The surface this binder covers is a patch of beta strands and adjoining loops on an S4-like RNA-binding protein from Mycoplasmatota. A tryptophan and several aliphatic side chains lie along the strands, with asparagines, lysines and a glutamate nearby.

Target sequence, possibly a single domain of the protein: MNNEIFLKDEYITIGQLLKKIGLIDTGGQAKAYLISTKILINDKKPKGRSAKVKIGDIVWVNNKVFVIKKLENQYEK

The binder is a 115-residue nanobody, which starts as: QLQLVESGGGLVQAGGSMRLSCAASRNIENYLVGWHRQAPGKQRELVAKIVLSRTTYADSVKGRFTISRDNTKNTVYLQMNSLKVEDTAVYYCAARTPLEKGPYWGQGTQVTVSS

Here is the predicted structure of the unmutated complex.
Amino acid sequence: MNNEIFLKDEYITIGQLLKKIGLIDTGGQAKAYLISTKILINDKKPKGRSAKVKIGDIVWVNNKVFVIKKLENQYEK
Amino acid sequence: QLQLVESGGGLVQAGGSMRLSCAASRNIENYLVGWHRQAPGKQRELVAKIVLSRTTYADSVKGRFTISRDNTKNTVYLQMNSLKVEDTAVYYCAARTPLEKGPYWGQGTQVTVSS
Repeated sequence: MNNEIFLKDEYITIGQLLKKIGLIDTGGQAKAYLISTKILINDKKPKGRSAKVKIGDIVWVNNKVFVIKKLENQYEK
Repeated sequence: QLQLVESGGGLVQAGGSMRLSCAASRNIENYLVGWHRQAPGKQRELVAKIVLSRTTYADSVKGRFTISRDNTKNTVYLQMNSLKVEDTAVYYCAARTPLEKGPYWGQGTQVTVSS
């Protein structure tokens, strides 16, 4: 699993991120996953699955760390 | 367990440069690694930290110090330029993750800046 996560938009929710990186299969699993797993966004625990994760954020999932980057689109100017 | 060994310290003239190394006994790609320093009679302070590609610096060293990593060597570096006498301290490397008790600390390396 790559430590860099690329987003097209300026943010996603932590629930969407967990699905995007394959740690949950459906958005409905996000609440249980957040309860059972140590997750931090910029050293703070998210309040729920709708917590925002922005470009430049550092996200911990247990002992795995990810950096959030903007997906560069060569057609975007 | 994780072992950290600092090296590269020594005596340097003010205005000079020095590079410190923090060699880890195993892969530290998923660790937050920081350089801290402790001058005589002062509390240990964070100087710089790195997690993946993200770096953070204390105001007192911004523009003069650069933290970097080489994951193929399990090593984190601190490049120190434009050194000042007030940079004199023992420099410690620390590594941590949220799940592990920590941080793990090295034994430190002395940096002495003479005028």

Nothing here has been assayed: every structure and every effect on binding is a model's prediction. Residues are numbered sequentially along each chain, not by an antibody scheme, and CDR1, CDR2 and CDR3 are the nanobody's binding loops. Swaps are always in the binder, and target residues are marked as such. Each candidate is built on and compared with the best design so far, called the parent, and its swaps carry forward only if it becomes the new parent.

The first candidate is Y31R+L99Y. Y31 in CDR1 only grazes target W60, while L99 in CDR3 rests against target K38, N62 and N63. Following these swaps, the target is predicted to be bound less well than by the parent. The complex cannot be modelled reliably, so there are no new contacts to explain the loss, and either swap could be responsible.

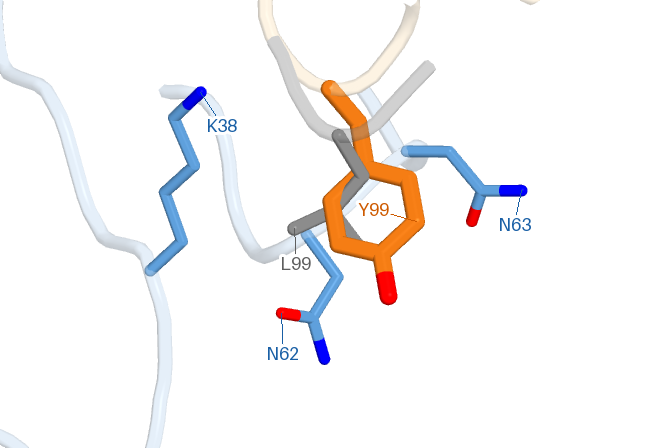
L99Y beside target K38, N62 and N63, with the old side chain gray, the new one orange and target residues blue, as in all the close-ups. Dashes in these pictures mark polar contacts in a single prediction; the discussion ignores those that don't recur across predictions.

In E29Y+L52H, the CDR1 glutamate has no steady partner, whereas the CDR2 leucine lies against target N3, V65, F66 and V67. Predicted binding deteriorates. The binder's placement is uncertain, though a polar histidine ring would plausibly suit this largely hydrophobic spot poorly.

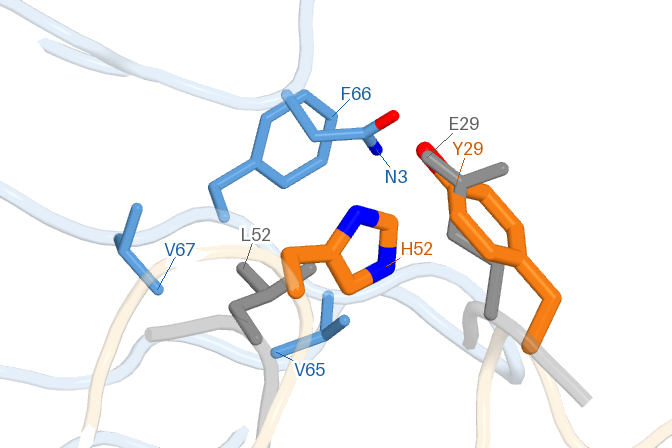
L52H and E29Y with target N3, V65, F66 and V67.

R54L+P98A alters CDR2 and CDR3. R54 hydrogen-bonds to the backbone of target G56 and lies along target G56, I58 and V67; P98 meets target K38, L40 and W60. The pair leaves modelled binding about as it is. L54 keeps the packing without the hydrogen bond, and A98 touches target W60 and bonds through its backbone to target K38. Binder S53 gains hydrogen bonds to target E4 and K69, while L52 and L99 lose some packing. Gains and losses may simply cancel.

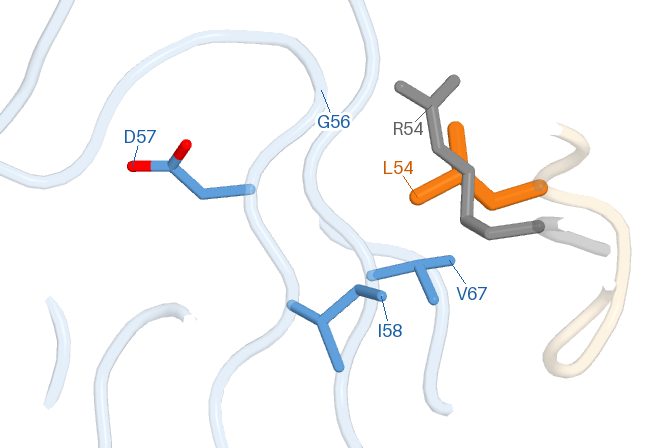
R54L with target G56, D57, I58 and V67.

R54P+E100G replaces the same arginine, with its bond to target G56, and a CDR3 glutamate that makes no lasting contact. Carrying both, the nanobody is expected to be a weaker binder than the parent. No dependable arrangement emerges. Proline restricts a backbone and glycine loosens it, so either might disturb its loop.

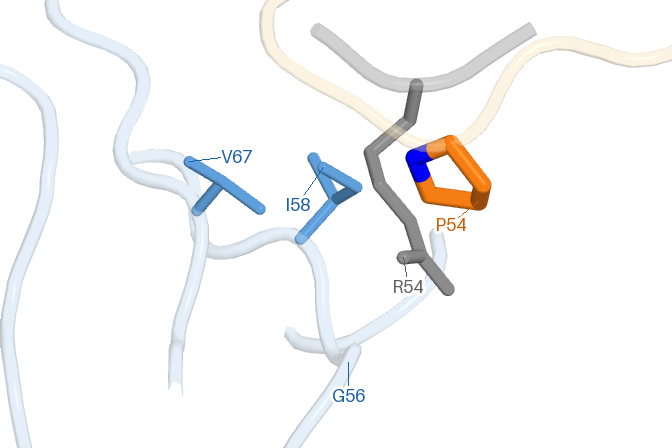
R54P, laid onto the parent's pose, with target G56, I58 and V67.

N30D changes a CDR1 asparagine that hydrogen-bonds to target N3 and leans on target V65. Incorporating it is not predicted to alter affinity appreciably. D30 loses the packing but keeps the hydrogen bond, probably because aspartate has much the same reach and can still act as an acceptor.

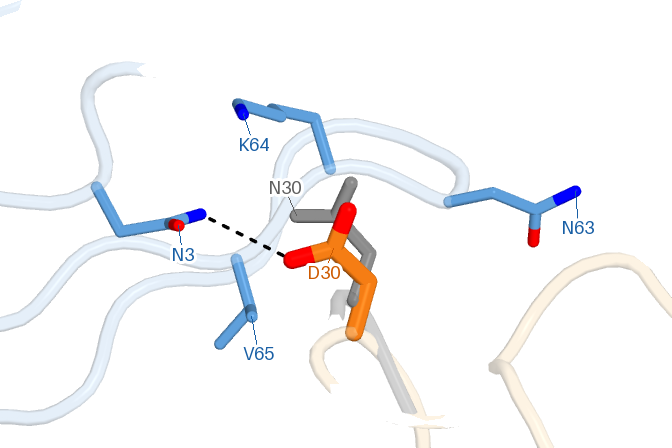
N30D with target N3, N63, K64 and V65.

N30Q+T97Y replaces that partner of target N3 along with T97 in CDR3, which sits against target W60 and N63 and hydrogen-bonds to the latter. In computed binding, this variant is impaired. Both new side chains are larger and might crowd the interface, but without a trustworthy structure that remains a guess.

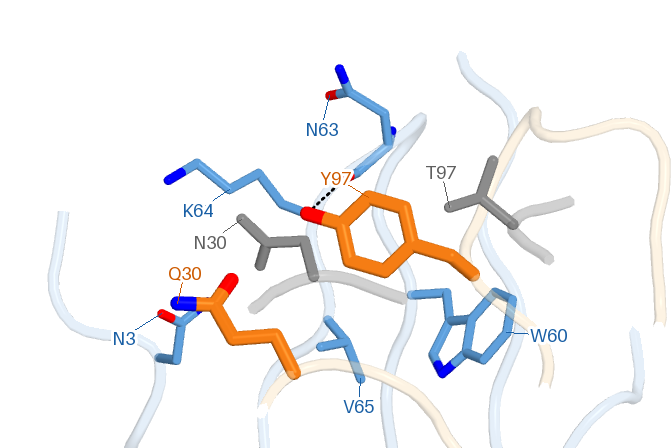
T97Y and N30Q with target N3, W60, N63, K64 and V65.

L52V shortens the leucine that contacts target N3, V65, F66 and V67. With this swap, the target is predicted to be bound far better, and the candidate becomes the parent. V52 still meets target N3, V65 and V67 but no longer reaches target F66. The contacts alone do not explain so large a gain. Perhaps the compact, less flexible valine lets CDR2 settle more comfortably onto the strand.

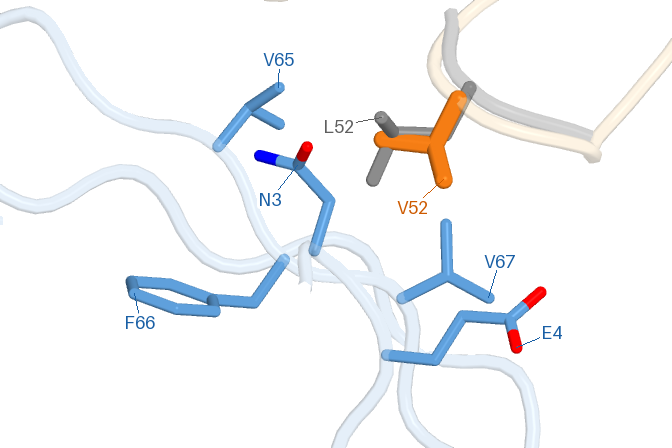
L52V with target N3, E4, V65, F66 and V67.

Next comes N30D+Y31W. In the new parent, N30 hydrogen-bonds to target N3 and the backbone of target V65, and touches target K64 and V65; Y31 still skims target W60. Modelled binding deteriorates sharply. D30 loses the backbone bond and the contact with target K64, and W31 finds no steady partner. A new salt bridge from binder R96 to target D43 and new hydrogen bonds to target N63 do not compensate. Aspartate, tolerated earlier, may cost more now because its side chain cannot donate a hydrogen bond, though the tryptophan could also be to blame.

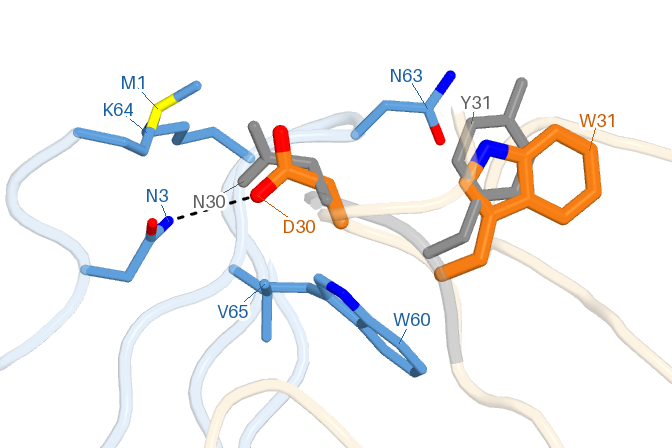
N30D and Y31W with target M1, N3, W60, N63, K64 and V65.

N30G+T97F removes the side chain that bonds to target N3 and V65, and puts a ring in place of the threonine resting on target W60. The result is expected to be a far weaker binder than the parent. Its position on the target is unresolved. Losing the asparagine's bonds is a plausible cause, but cannot be separated from the phenylalanine's effect.

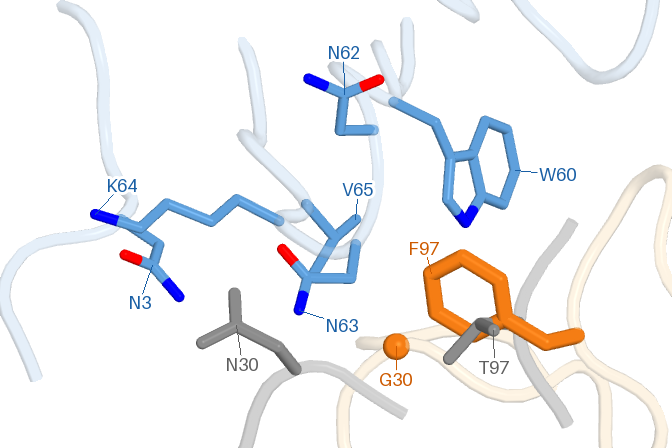
N30G and T97F with target N3, W60 and N62 through V65.

N30S+V51I pairs another swap of that hydrogen-bonding asparagine with one in CDR2, where V51 covers target I58 and V65. Incorporating them greatly reduces predicted affinity. I51 keeps those contacts and adds target W60, while S30 merely brushes target W60, N63 and V65. Serine looks too short to make the asparagine's bonds, although the bulkier isoleucine may have its own cost.

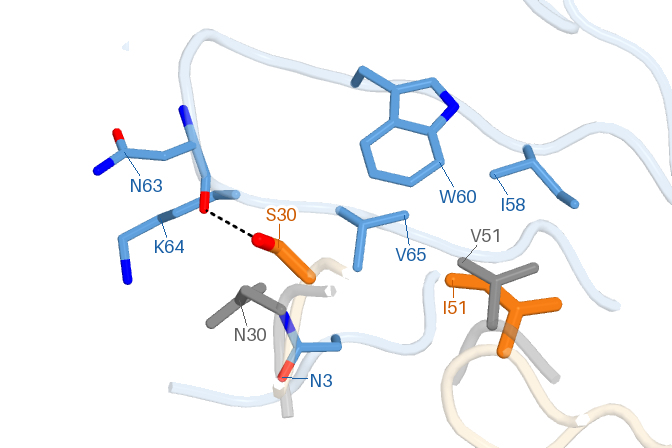
V51I and N30S with target N3, I58, W60 and N63 through V65.

Y31K+V52L changes the tyrosine at the edge of target W60 and the valine lying on target N3, V65 and V67. Binding is computed to be severely impaired, and the model cannot place the binder with confidence. The return to leucine could suffice, given the earlier comparison at position 52; the lysine's share is unknown.

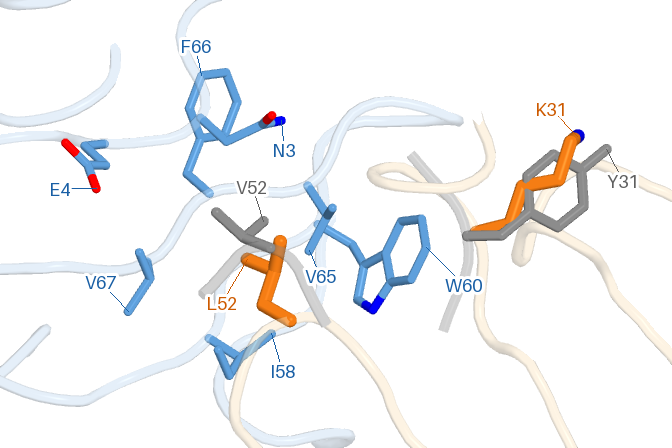
V52L and Y31K with target residues including N3, W60, V65 and V67.

E29A+R54G trims two charged residues. E29 makes glancing contact with target N3 and V65, and R54 lies on target G56 and I58, bonding to the former's backbone. Afterwards, the target is predicted to be bound far worse than by the parent. There is no reliable complex to inspect, but glycine leaves position 54 with no side chain to offer and may make CDR2 too flexible.

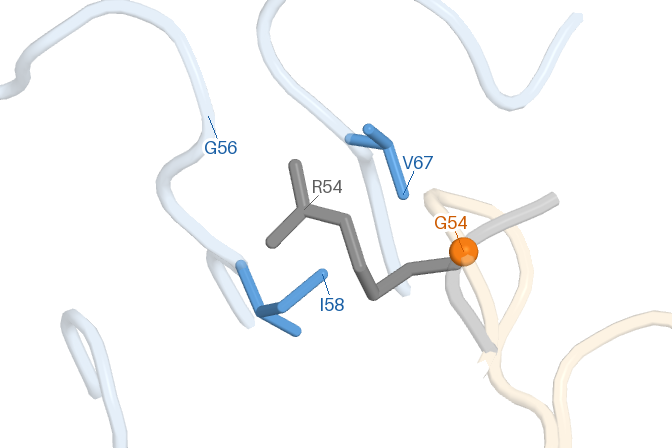
R54G, laid onto the parent's pose, with target G56, I58 and V67.

E29D shortens the glutamate that skims target N3 and V65. Predicted binding remains comparable. D29 touches the same residues just as lightly, as one might expect when a peripheral side chain keeps its charge.

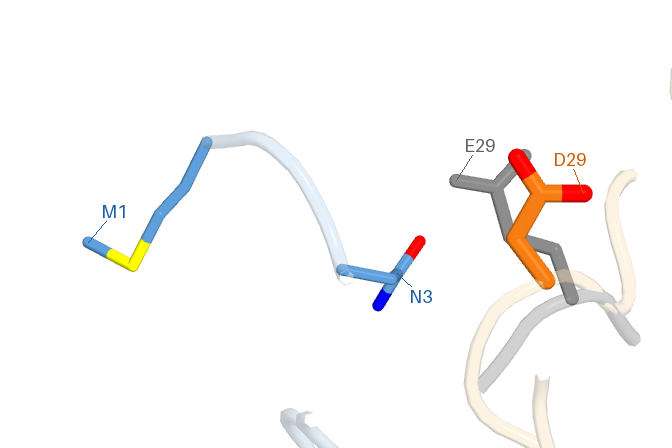
E29D with target M1 and N3.

R54N+R96L exchanges two arginines: R54, on target G56 and I58, and R96 in CDR3, which hardly reaches target W60. The swaps leave computed binding much as it is. N54 now leans on target V67 and hydrogen-bonds to target K69, while L96 stays marginal. Binder L32 gains contact with target W60, and the backbone of P98 bonds to target K38. This looks like an even trade of contacts, and the parent stays.

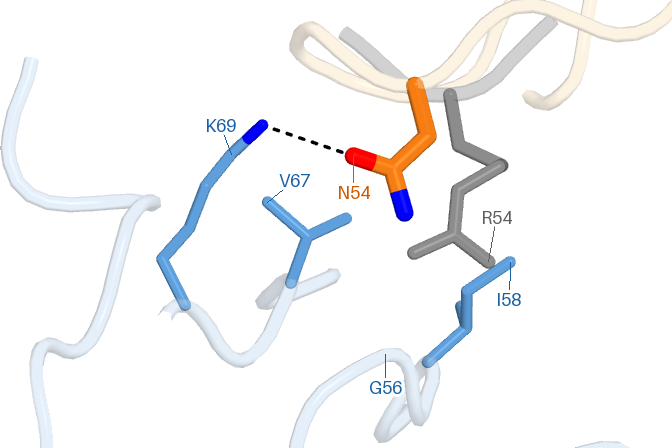
R54N with target G56, I58, V67 and K69.

T97H+L99F falls entirely within CDR3, where T97 rests on target W60 and L99 on target K38, N62 and N63. Carrying these swaps, the nanobody is predicted to be a far stronger binder, and it becomes the parent. H97 lies against target W60 and N63 and hydrogen-bonds to the backbone of target N62 and N63. F99 spreads across target K38, I39, L40, W60 and N62, and binder N30 now touches target N63 too. Histidine's polar ring seems suited to the loop backbone and phenylalanine to the hydrophobic surface beside it, though neither swap is tested alone.

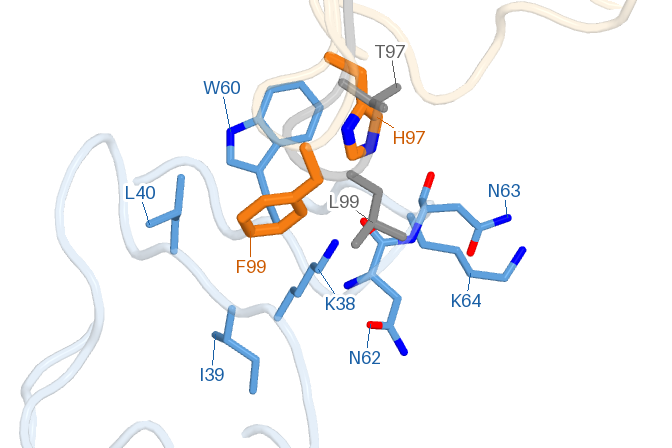
L99F and T97H with target K38, I39, L40, W60 and N62 through K64.

R54K+F99Y changes the arginine, now bonded to the backbone of target G56 and I68, and the phenylalanine spanning target K38 through L40, W60 and N62. Incorporating the pair lowers expected affinity. Of the two backbone bonds, K54 keeps only the one to target G56. Y99 bonds to the backbone of target I39 but leaves target W60 and N62, and H97 loses its bond to target N62, although R96 gains a salt bridge to target D43. Accommodating the hydroxyl may pull the ring off the tryptophan, and the lysine may contribute as well.

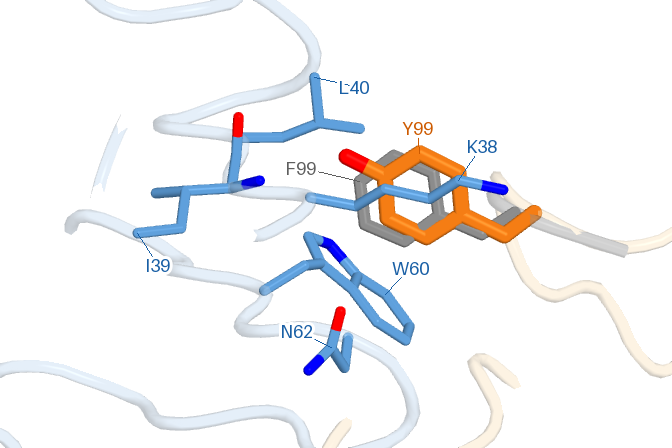
F99Y with target K38, I39, L40, W60 and N62.

R54N+R96W again replaces the arginine bonded to target G56 and I68, together with the one that grazes target W60. In predicted binding this variant is improved, and it becomes the parent. N54 contacts target V67 and hydrogen-bonds to target K69, and W96 settles against target W60. Since R54N was neutral alongside R96L, the aromatic contact is the likelier source of the gain, but that comparison involved a different parent.

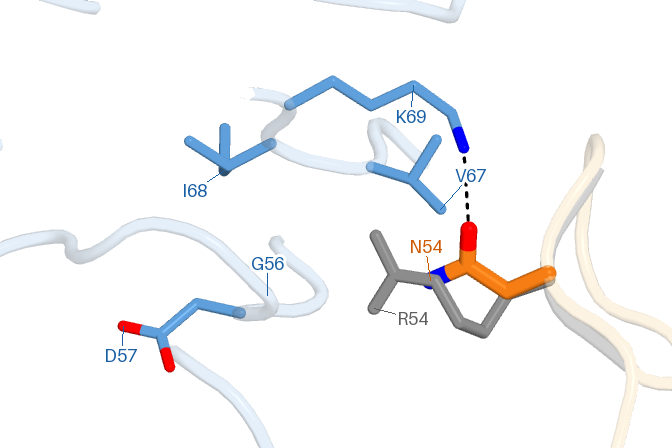
R54N with target G56, D57, V67, I68 and K69.

N30L+S53D alters two polar residues. N30 bonds to target N3 and the backbone of target V65 while touching target N63 through V65; S53 in CDR2 bonds to target E4 and K69. Following these swaps, the target is expected to be bound far less well. L30 retains only contact with target V65. D53 forms a salt bridge with target K69 but sits close to the like charge of target E4. Nearby, V51 gains packing, V52 loses some, and N54 and H97 lose hydrogen bonding. Both the missing amide and the repulsion probably matter.

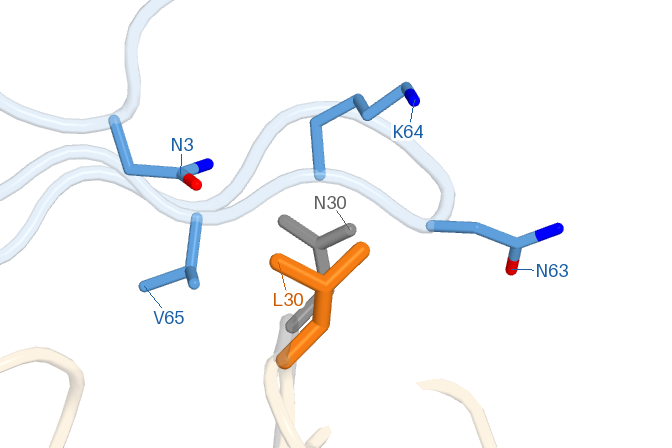
N30L with target N3, N63, K64 and V65.

W96P+F99L replaces two aromatic residues that lie on target W60, with F99 also covering target K38, I39, L40 and N62. The effect is to weaken predicted binding greatly. No convincing bound structure results, but smaller side chains would presumably cover less of the target's tryptophan, and proline might also distort CDR3.

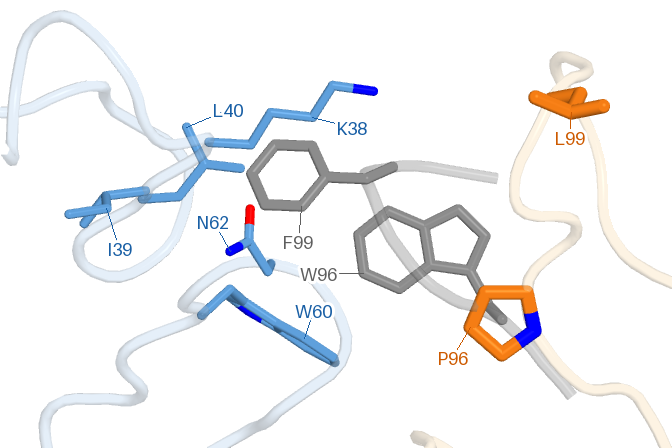
F99L and W96P, laid onto the parent's pose, with target K38, I39, L40, W60 and N62.

The best design overall carries L52V+R54N+R96W+T97H+L99F. It is predicted to bind far better than the starting nanobody, and its interface is modelled with confidence.

Its sequence is: QLQLVESGGGLVQAGGSMRLSCAASRNIENYLVGWHRQAPGKQRELVAKIVVSNTTYADSVKGRFTISRDNTKNTVYLQMNSLKVEDTAVYYCAAWHPFEKGPYWGQGTQVTVSS

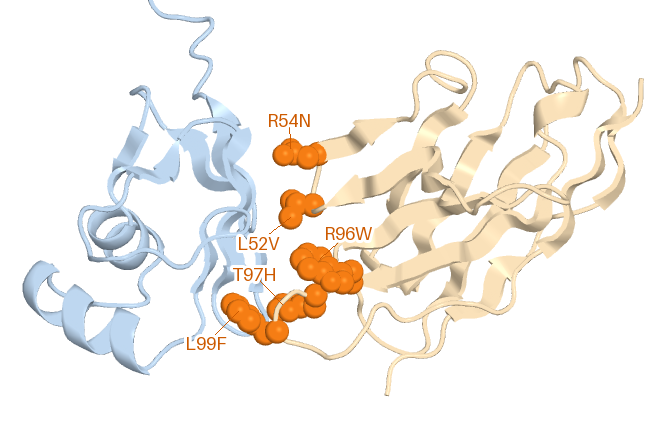
The whole final complex, with the target pale blue, the binder pale orange and the side chains that differ from the start as orange spheres.

The predictions favor a binder that covers the target's hydrophobic strands and hydrogen-bonds to their polar surroundings. In CDR3, that means rings gathered around target W60: tryptophan at 96, histidine at 97, where it also reaches the backbone of target N62 and N63, and phenylalanine at 99, with P98 lying on target L40 and W60. In CDR2, they favor compact valines at 51 and 52 over target I58, V65 and V67, followed by small, neutral polar residues: S53 for target E4 and K69, and N54 for target K69. In CDR1, they favor asparagine at 30, whose amide can engage both target N3 and the backbone of target V65.

The clearest thing to avoid is leucine in place of valine at 52, a preference shown by a single swap. The other warnings come from paired swaps and are less certain: replacing N30 once it bonds to the target backbone, putting a negative charge at 53 beside target E4, using tyrosine or leucine instead of phenylalanine at 99, and introducing glycine or proline at 54 or proline at 96. Position 54 otherwise appears fairly tolerant, and position 29 takes either acidic residue with little predicted effect.